# Editing a minibinder against an acetolactate synthase regulatory domain

The surface I want to show you ran along the edge of a β-sheet, across a short loop and onto the neighboring helix. It belonged to an acetolactate synthase 3 regulatory subunit domain protein from Sphingomonadales, and a 69-residue minibinder covered it with a strand and a helix of its own.

The target sequence, possibly one domain of the protein: MRNAPDHARMFIEFAAAEGAMVRMLGLVERRGFIVHRAAMAEQPCGRRATLALTVEPRDESRSIDRLALQLGRLHGVGRVDHETALIREQAA

The starting binder: PPPPPPLPLDFSSSNVDVELLKRSPRWLKESVQVYRLMLRDSKPGSVRHEKIRAALEQLEAAYEEVRRQ

Modelled complex:
């Protein structure tokens, strides 16, 4: 059996509109993920931004892949990427 | 290339880089709303809850300062 739920990093490209962060982070928490860190960077144009999240599922029933798909359906959200943080740091 | 250091929100820390956030008033406003959401979702009495509450106080003060200037 895999270890307890690991931290995952998510990278979300989105239109820099009011309320976007609240909607994205609200969805993440509603889907049973704990947000540990959030880091937001605006692109030079000011119209788009990237949100980098470090999240932890509350239990093994939470799917990061499904979360990413649901985030991508939010208005103004574009590309959503994610990766598992634990093993990748050691493999580096 | 990775973007410049983003506006970090660390929900395990009671400290916030208010100097950085004050340079981006719209993101500061969003950060206040995010912390209010995280506070509501955190377990009362937990270390996480207390850290978020302390950070939110700093953010609200910084936002009020920027708004009044």
């Amino acid at each position: 059996m895999r270890n307890a739920p690991d931290h995952a990093r998510m990278f979300i490209e989105f239109a820099a509109a009011e309320g976007a962060m609240v909607r994205m982070l609200g969805l993440v928490e509603r889907r049973g993920f704990i947000v540990h860190r959030a880091a937001m960077a605006e692109q030079p144009c000011g119209r788009r931004a990237t949100l980098a999240l470090t999240v932890e599922p509350r239990d093994e029933s939470r799917s990061i892949d499904r979360l990413a798909l649901q985030l991508g359906r939010l208005h103004g959200v574009g590309r959503v990427d994610h990766e598992t943080a634990l093993i990748r740091e050691q493999a580096a | 290339p990775p973007p410049p250091p983003p506006l970090p929100l660390d929900f395990s820390s009671s400290n916030v880089d208010v100097e950085l956030l004050k340079r981006s008033p719209r993101w500061l406003k969003e950060s206040v709303q995010v912390y209010r959401l995280m506070l509501r979702d955190s377990k009362p009495g937990s270390v996480r809850h207390e850290k978020i509450r302390a950070a939110l106080e700093q953010l609200e003060a910084a936002y009020e300062e920027v708004r009044r200037q």

Every structure and binding effect here was computed, and none was measured. A script chose the edits, and each trial was built on and compared with the best binder so far, which I'll call the working design. Edits were dropped unless I say they were kept.

## Trial 1: D10N/F11Y

We began at the end of the binder's strand. Its D10 formed a salt bridge with target R37, while F11 lay against target V35, H36 and R37 and shared a backbone hydrogen bond with H36.

D10N/F11Y left a far weaker predicted binder, with no reliable placement on the target. The lost charge or the added hydroxyl could have been responsible, and this trial couldn't separate them.

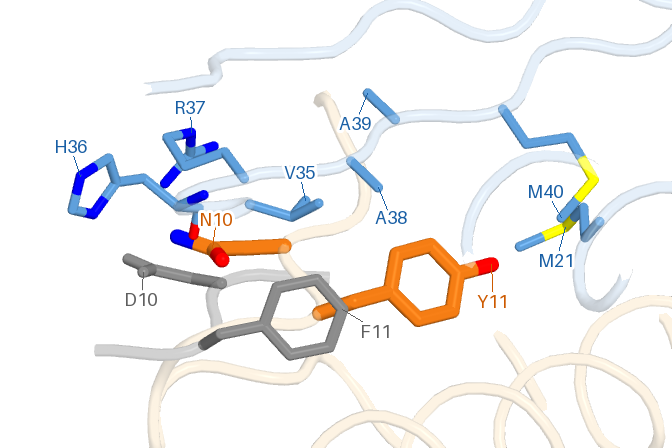
D10N/F11Y is laid onto the earlier design's pose near target V35 to M40, with old side chains gray, new ones orange and target residues blue. Dashes in these pictures mark polar contacts in a single prediction; the discussion ignores those that don't recur across predictions.

## Trial 2: D10T

Next, threonine replaced the binder aspartate that paired with target R37.

So here was the deal with D10T: it was predicted to bind much worse. No trustworthy complex emerged. Threonine is uncharged and branches close to the backbone, so it may have both forfeited the attraction to arginine and disturbed the strand.

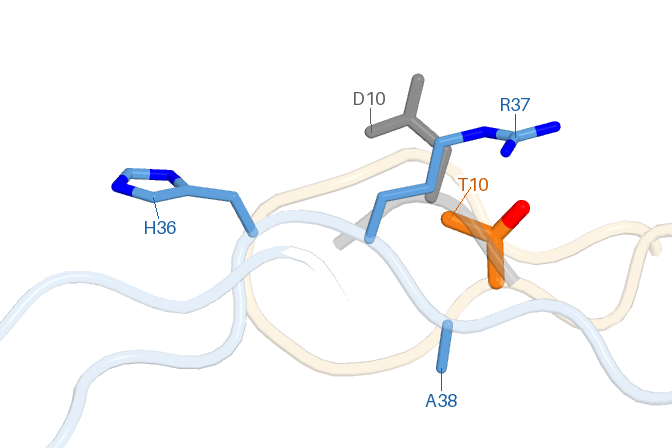
D10T is shown with target H36, R37 and A38.

## Trial 3: F11L

This edit put leucine in place of the binder ring that lay along target V35 to R37.

In the F11L variant, the modelled interaction was greatly weakened. Leucine only grazed target H36, the backbone bond was gone, and binder L37 and M38 both lost target L25. I'd infer that the broad ring helped seat the strand and helix together.

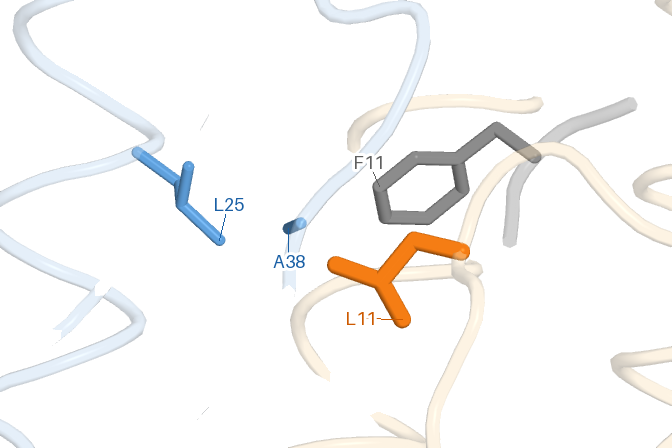
F11L is shown with target L25 and A38, with the old binder laid onto the new pose.

## Trial 4: D10E

Here the binder's partner for target R37 kept its charge and grew by one carbon.

If I had to sum up the prediction for D10E, it was "much worse." The salt bridge survived, but the backbone bonds from binder L9 to target A38 and from binder F11 to target H36 did not. Charge alone apparently wasn't enough, and aspartate's compact shape may have helped keep the strands aligned.

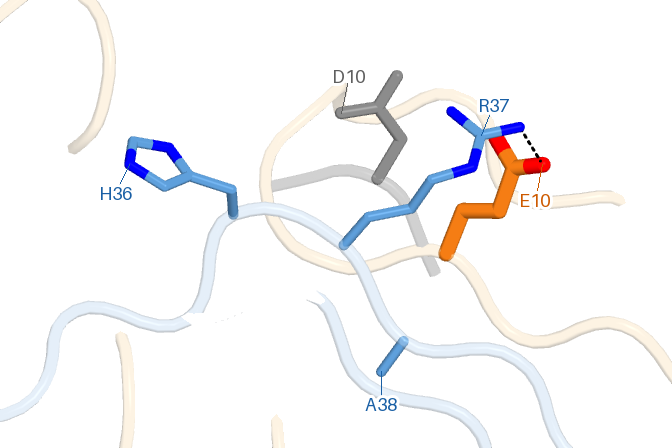
D10E is shown beside target H36, R37 and A38.

## Trial 5: F11I/M38I

Isoleucine went into two binder positions: F11, beside target V35 to R37, and M38, which reached from the helix to target L25, E29 and V35.

The model suggested that F11I/M38I left affinity far lower than before. I11 held only target V35, I38 held only E29, and the backbone bond to target H36 passed to binder S12. That looked like a slipped strand, though either edit could have contributed.

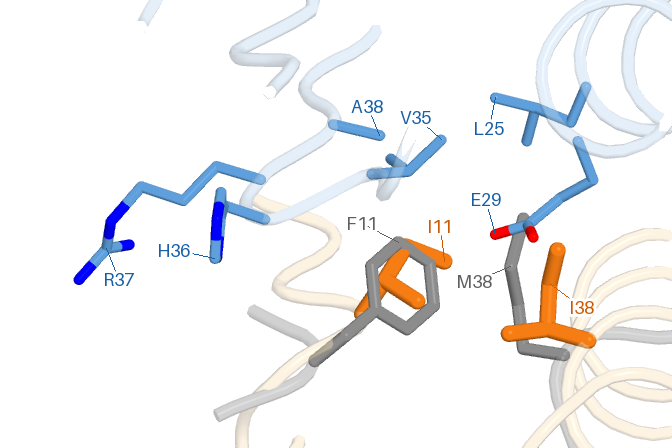
F11I/M38I is shown with target L25, E29 and V35 to A38.

## Trial 6: L7E/L37F

Binder L7 rested against target M40 and bonded to its backbone, while binder L37, on the helix, touched target L25.

L7E/L37F left a much weaker binder in the prediction. F37 spread over target L25, G26 and E29, but E7 hardly met M40 or A41. The strand pairing shifted, with binder L9 now bonded to target M40 and F11 to A38. Perhaps glutamate suited the greasy methionine poorly, though the new ring might also have moved the binder.

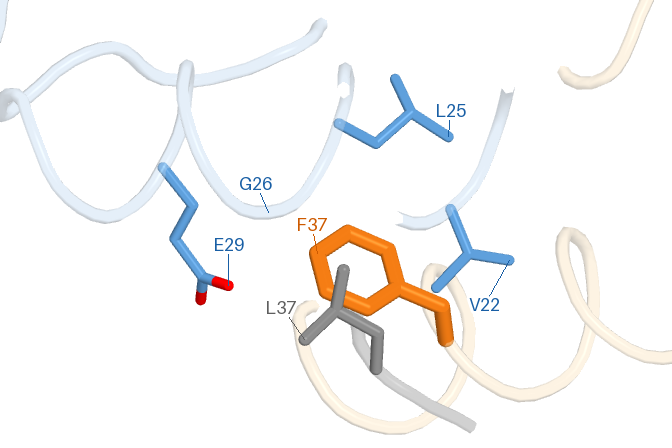
L37F is shown with target V22, L25, G26 and E29.

## Trial 7: L9F

Binder L9 sat in the strand, touching target A38 and hydrogen-bonding to its backbone.

Here was the deal with L9F: it was predicted to bind the target better. The ring kept both contacts and also reached target M21. Binder E30 gained a hydrogen bond to the backbone of target V22, while F11 lost touch with R37. Phenylalanine probably filled nonpolar space between the target's strand and helix. L9F was kept in the working design.

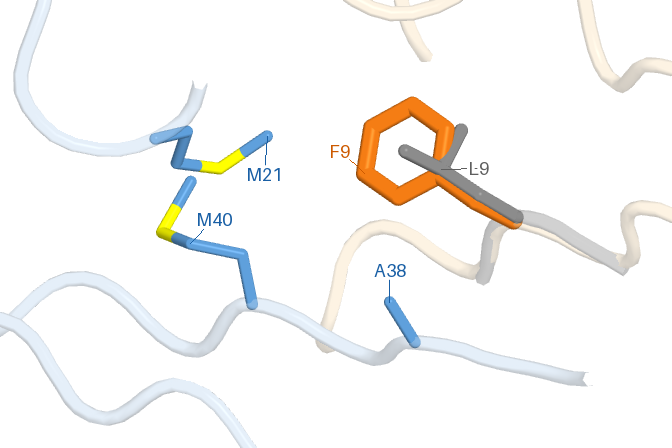
L9F is shown among target M21, A38 and M40.

## Trial 8: F9W/L37W

Tryptophan now replaced both binder F9, which touched target M21 and A38, and binder L37, which only brushed target V22, L25 and G26.

In this variant, the computed interaction was sharply weakened. W9 retained the old contacts, and W37 covered target V22, L25, G26 and E29. However, binder E30 and V34 lost their contacts with target V22, and binder P6 left A41. One or both large rings may have propped the surfaces apart.

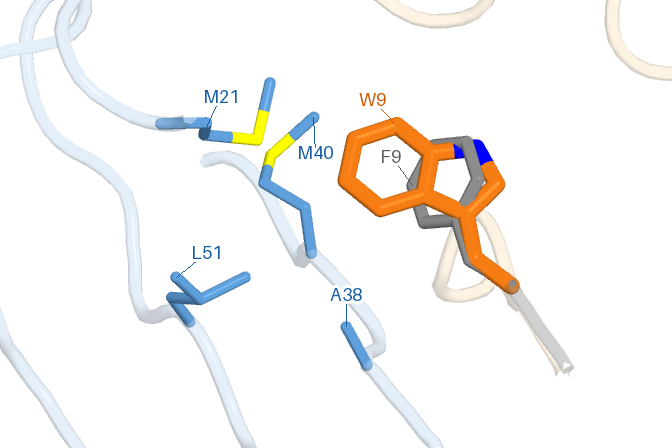
F9W is shown with target M21, A38, M40 and L51.

## Trial 9: E30A

Binder E30 reached from the helix to hydrogen-bond with the target backbone from G19 through V22, where a loop turned into a helix.

The predicted verdict on E30A, in brief, was "far worse." Alanine merely skimmed target E18, and a new bond from binder R26 to the backbone of target G46 didn't compensate. The start of a helix exposes backbone NH groups that welcome a carboxylate, so the edit likely removed a cap on the target's helix.

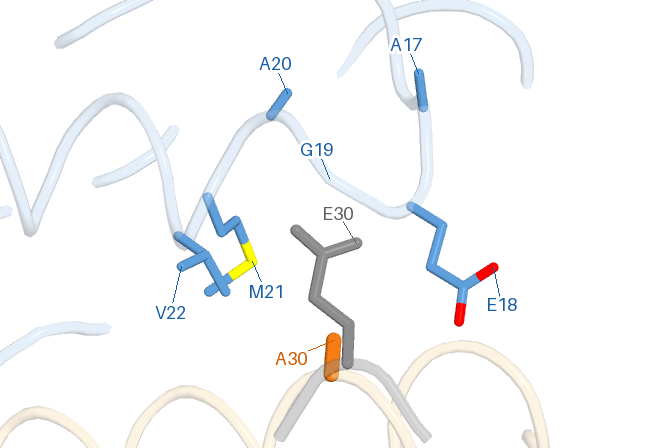
E30A is shown with target A17 to V22.

## Trial 10: W27V

Binder W27, also on the helix, lay among target F14, A16, M21, M40 and E42.

The model put affinity for W27V far below that of the working design and found no dependable way to dock it. Valine was presumably too small to span this mostly nonpolar patch.

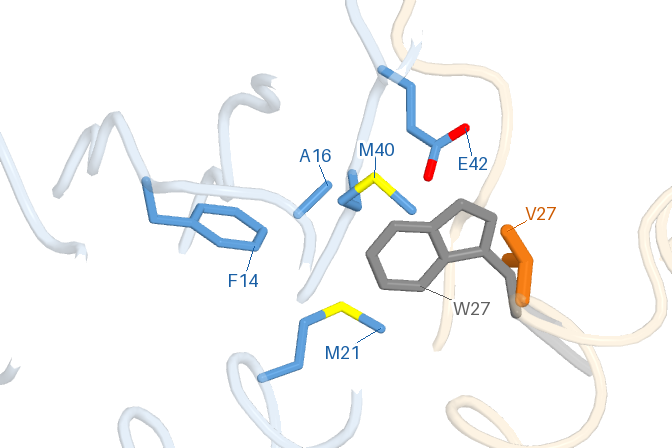
W27V is shown with target F14, A16, M21, M40 and E42.

## Trial 11: E30H

Histidine took the place of the binder glutamate that bonded to the backbone of target G19 to V22.

E30H left a far weaker predicted binder, whose position on the target was uncertain. Histidine can form hydrogen bonds, but its largely neutral ring probably couldn't imitate a charged carboxylate.

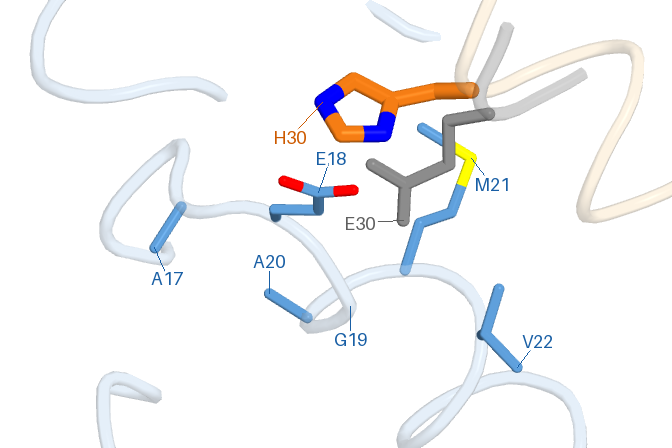
E30H is shown beside target A17 to V22.

## Trial 12: E30I/R48K

This trial changed binder E30, at target G19 to V22, along with binder R48, which formed a salt bridge with target E29 and bonded to the backbone of V35.

Here was the story with E30I/R48K: it was expected to bind much worse. I30 had only a faint contact with target M40, and K48 kept the backbone bond without the salt bridge. Binder W27 also lost target A16 and M21. Losing the cap could have been enough, so the lysine's own cost stayed unknown.

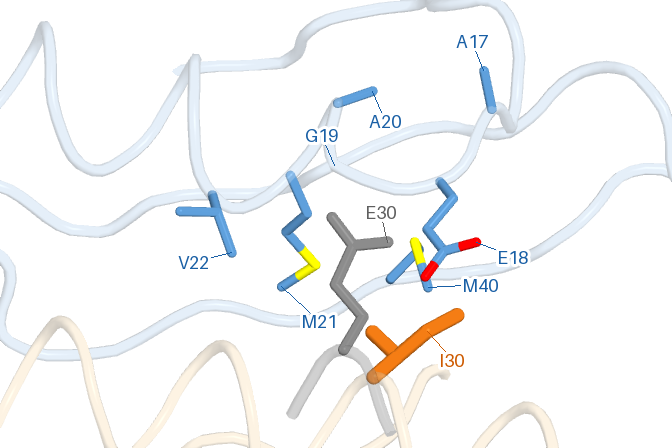
E30I is shown with target A17 to V22 and M40.

## Trial 13: E30L/M38W

Leucine replaced binder E30 at the start of the target helix, and tryptophan replaced binder M38 against target L25, E29 and V35.

The predicted interaction was severely weakened, and the model couldn't settle on a complex. Leucine's side chain cannot accept hydrogen bonds, which fitted the capping explanation. The tryptophan couldn't be judged separately.

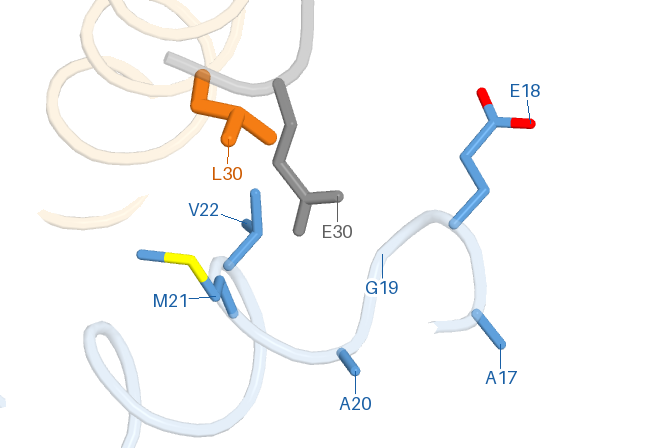
E30L is shown with target A17 to V22.

## Trial 14: F9M/D10Q

Back on the binder's strand, F9 touched target M21 and A38. D10 leaned against target R37, although this working design showed no salt bridge there.

Summed up, the forecast for F9M/D10Q was "much worse," with no credible bound arrangement. The variant gave up both the ring and the short acidic side chain, and either loss might have unsettled the strand.

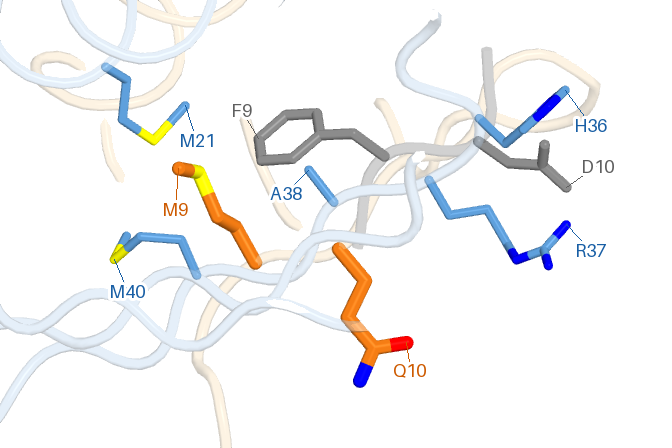
F9M/D10Q is laid onto the earlier design's pose near target M21, H36, R37, A38 and M40.

## Trial 15: R26K

Binder R26 had paired with target E42 in the starting design but had no consistent partner in the working design. Lysine kept its positive charge.

The model suggested that R26K left affinity much lower than before. K26 bonded to the backbone of target A16, while binder L7 and F9 lost their backbone bonds to target M40 and A38. The contacts didn't explain why so mild an edit disturbed the strand.

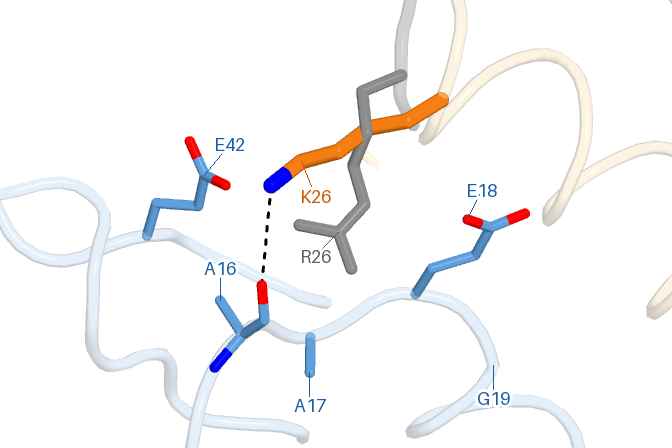
R26K is shown with target A16 to G19 and E42.

## Trial 16: S12D/M38L

Binder S12, in the loop after the strand, scarcely reached target H36. Binder M38 touched target L25, E29 and V35.

S12D/M38L left a stronger predicted binder. D12 rested against target H36 and hydrogen-bonded to it, L38 touched only E29, and binder F11 added contacts with R37 and A38. Aspartate is a good partner for histidine and may have secured the strand's end, but neither edit was tried alone. Both joined L9F in the working design.

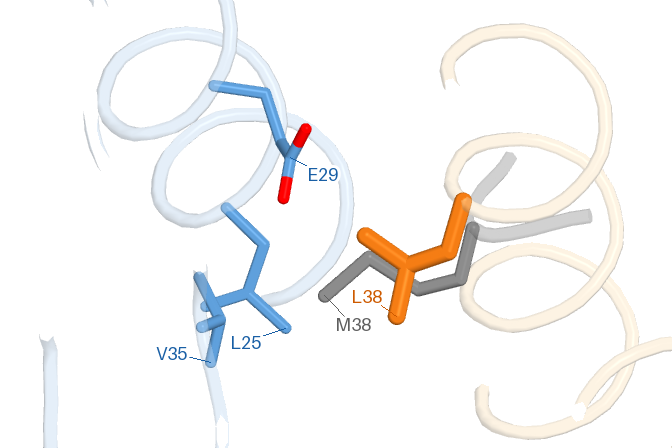
M38L is shown with target L25, E29 and V35.

## Trial 17: L7F/S42A

Binder L7 lay against target M40 and bonded to its backbone, whereas binder S42 sat in a loop with no lasting target contact.

So here was the deal with L7F/S42A: it was predicted to bind about the same. F7 preserved both contacts with target M40, A42 found no partner, and binder D10 lost target R37. Position 7 seemed to accept a larger nonpolar side chain without obvious benefit. Neither edit was kept.

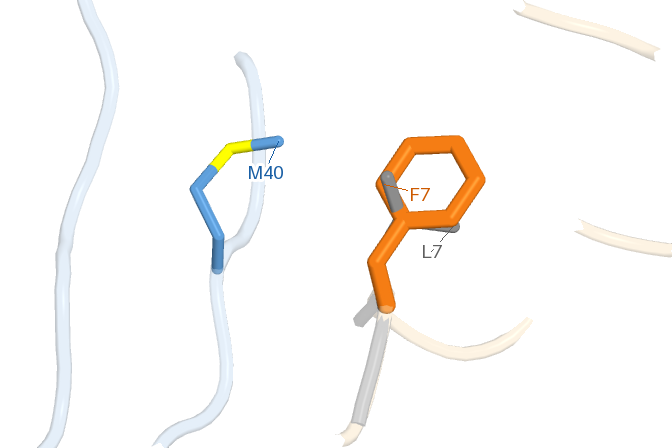
L7F is shown beside target M40.

## Trial 18: E30K/L38M

Lysine replaced binder E30, which bonded to target G19 through V22, and binder L38, touching target E29, returned to methionine.

In this variant, the modelled interaction was drastically weakened, and no convincing complex formed. Methionine had been tolerated earlier, so I suspected the lysine, whose positive charge would be unwelcome at the start of a helix.

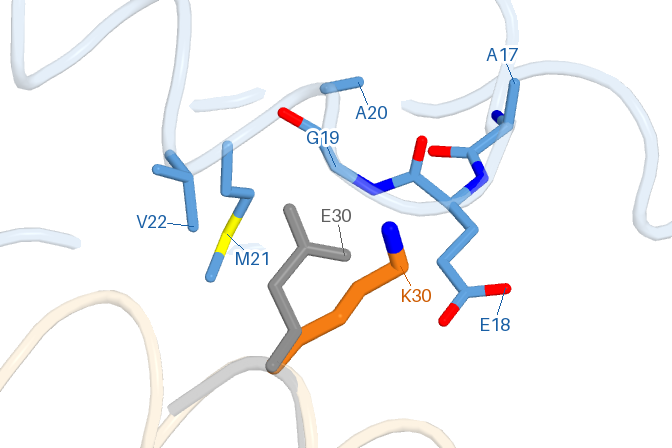
E30K is laid onto the earlier design's pose beside target A17 to V22.

## What this target wanted

The best design overall carried L9F/S12D/M38L. Its predicted binding was far better than the starting binder's, and its interface was modelled with confidence.

Its sequence: PPPPPPLPFDFDSSNVDVELLKRSPRWLKESVQVYRLLLRDSKPGSVRHEKIRAALEQLEAAYEEVRRQ

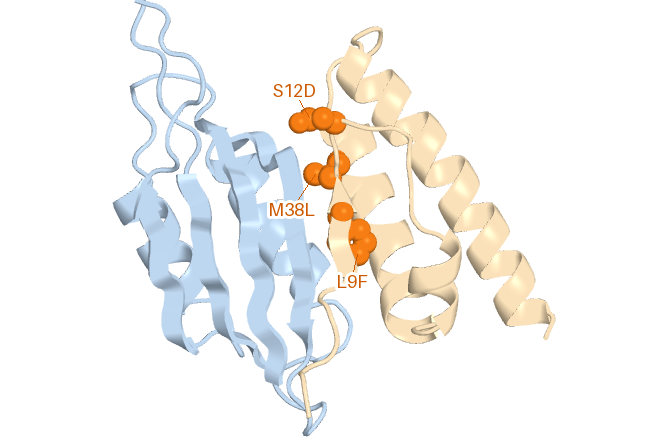
The whole final complex is shown with the target pale blue, the binder pale orange and the side chains that differ from the start as orange spheres.

Along the sheet edge, the predictions favored a binder strand with positions 7, 9 and 11 bonded to the backbones of target M40, A38 and H36. They favored a nonpolar residue at 7, phenylalanine at 9 and 11, and aspartate at 10, where even glutamate fared badly. Aspartate at 12, facing target H36, was favored in combination with leucine at 38.

On the binder's helix, they favored tryptophan at 27 for the patch around target F14, M21 and M40, and glutamate at 30 to cap the target helix. Every variant that replaced E30 was predicted to bind far worse. Arginine was preferred to lysine at 26, where it paired with target E42 in the final model. Binder K29 and R48 formed salt bridges with target E18 and E29, and V34 and L37 supplied nonpolar contact around target L25, though none of these was tested alone.

The predictions argued against shrinking the rings at 11 or 27, removing the carboxylate at 30, or shifting the strand pairing. They also gave no support to aromatic bulk at 37, although it was only tried alongside other edits. Added contact was no help when the strand pairing or the helix cap suffered.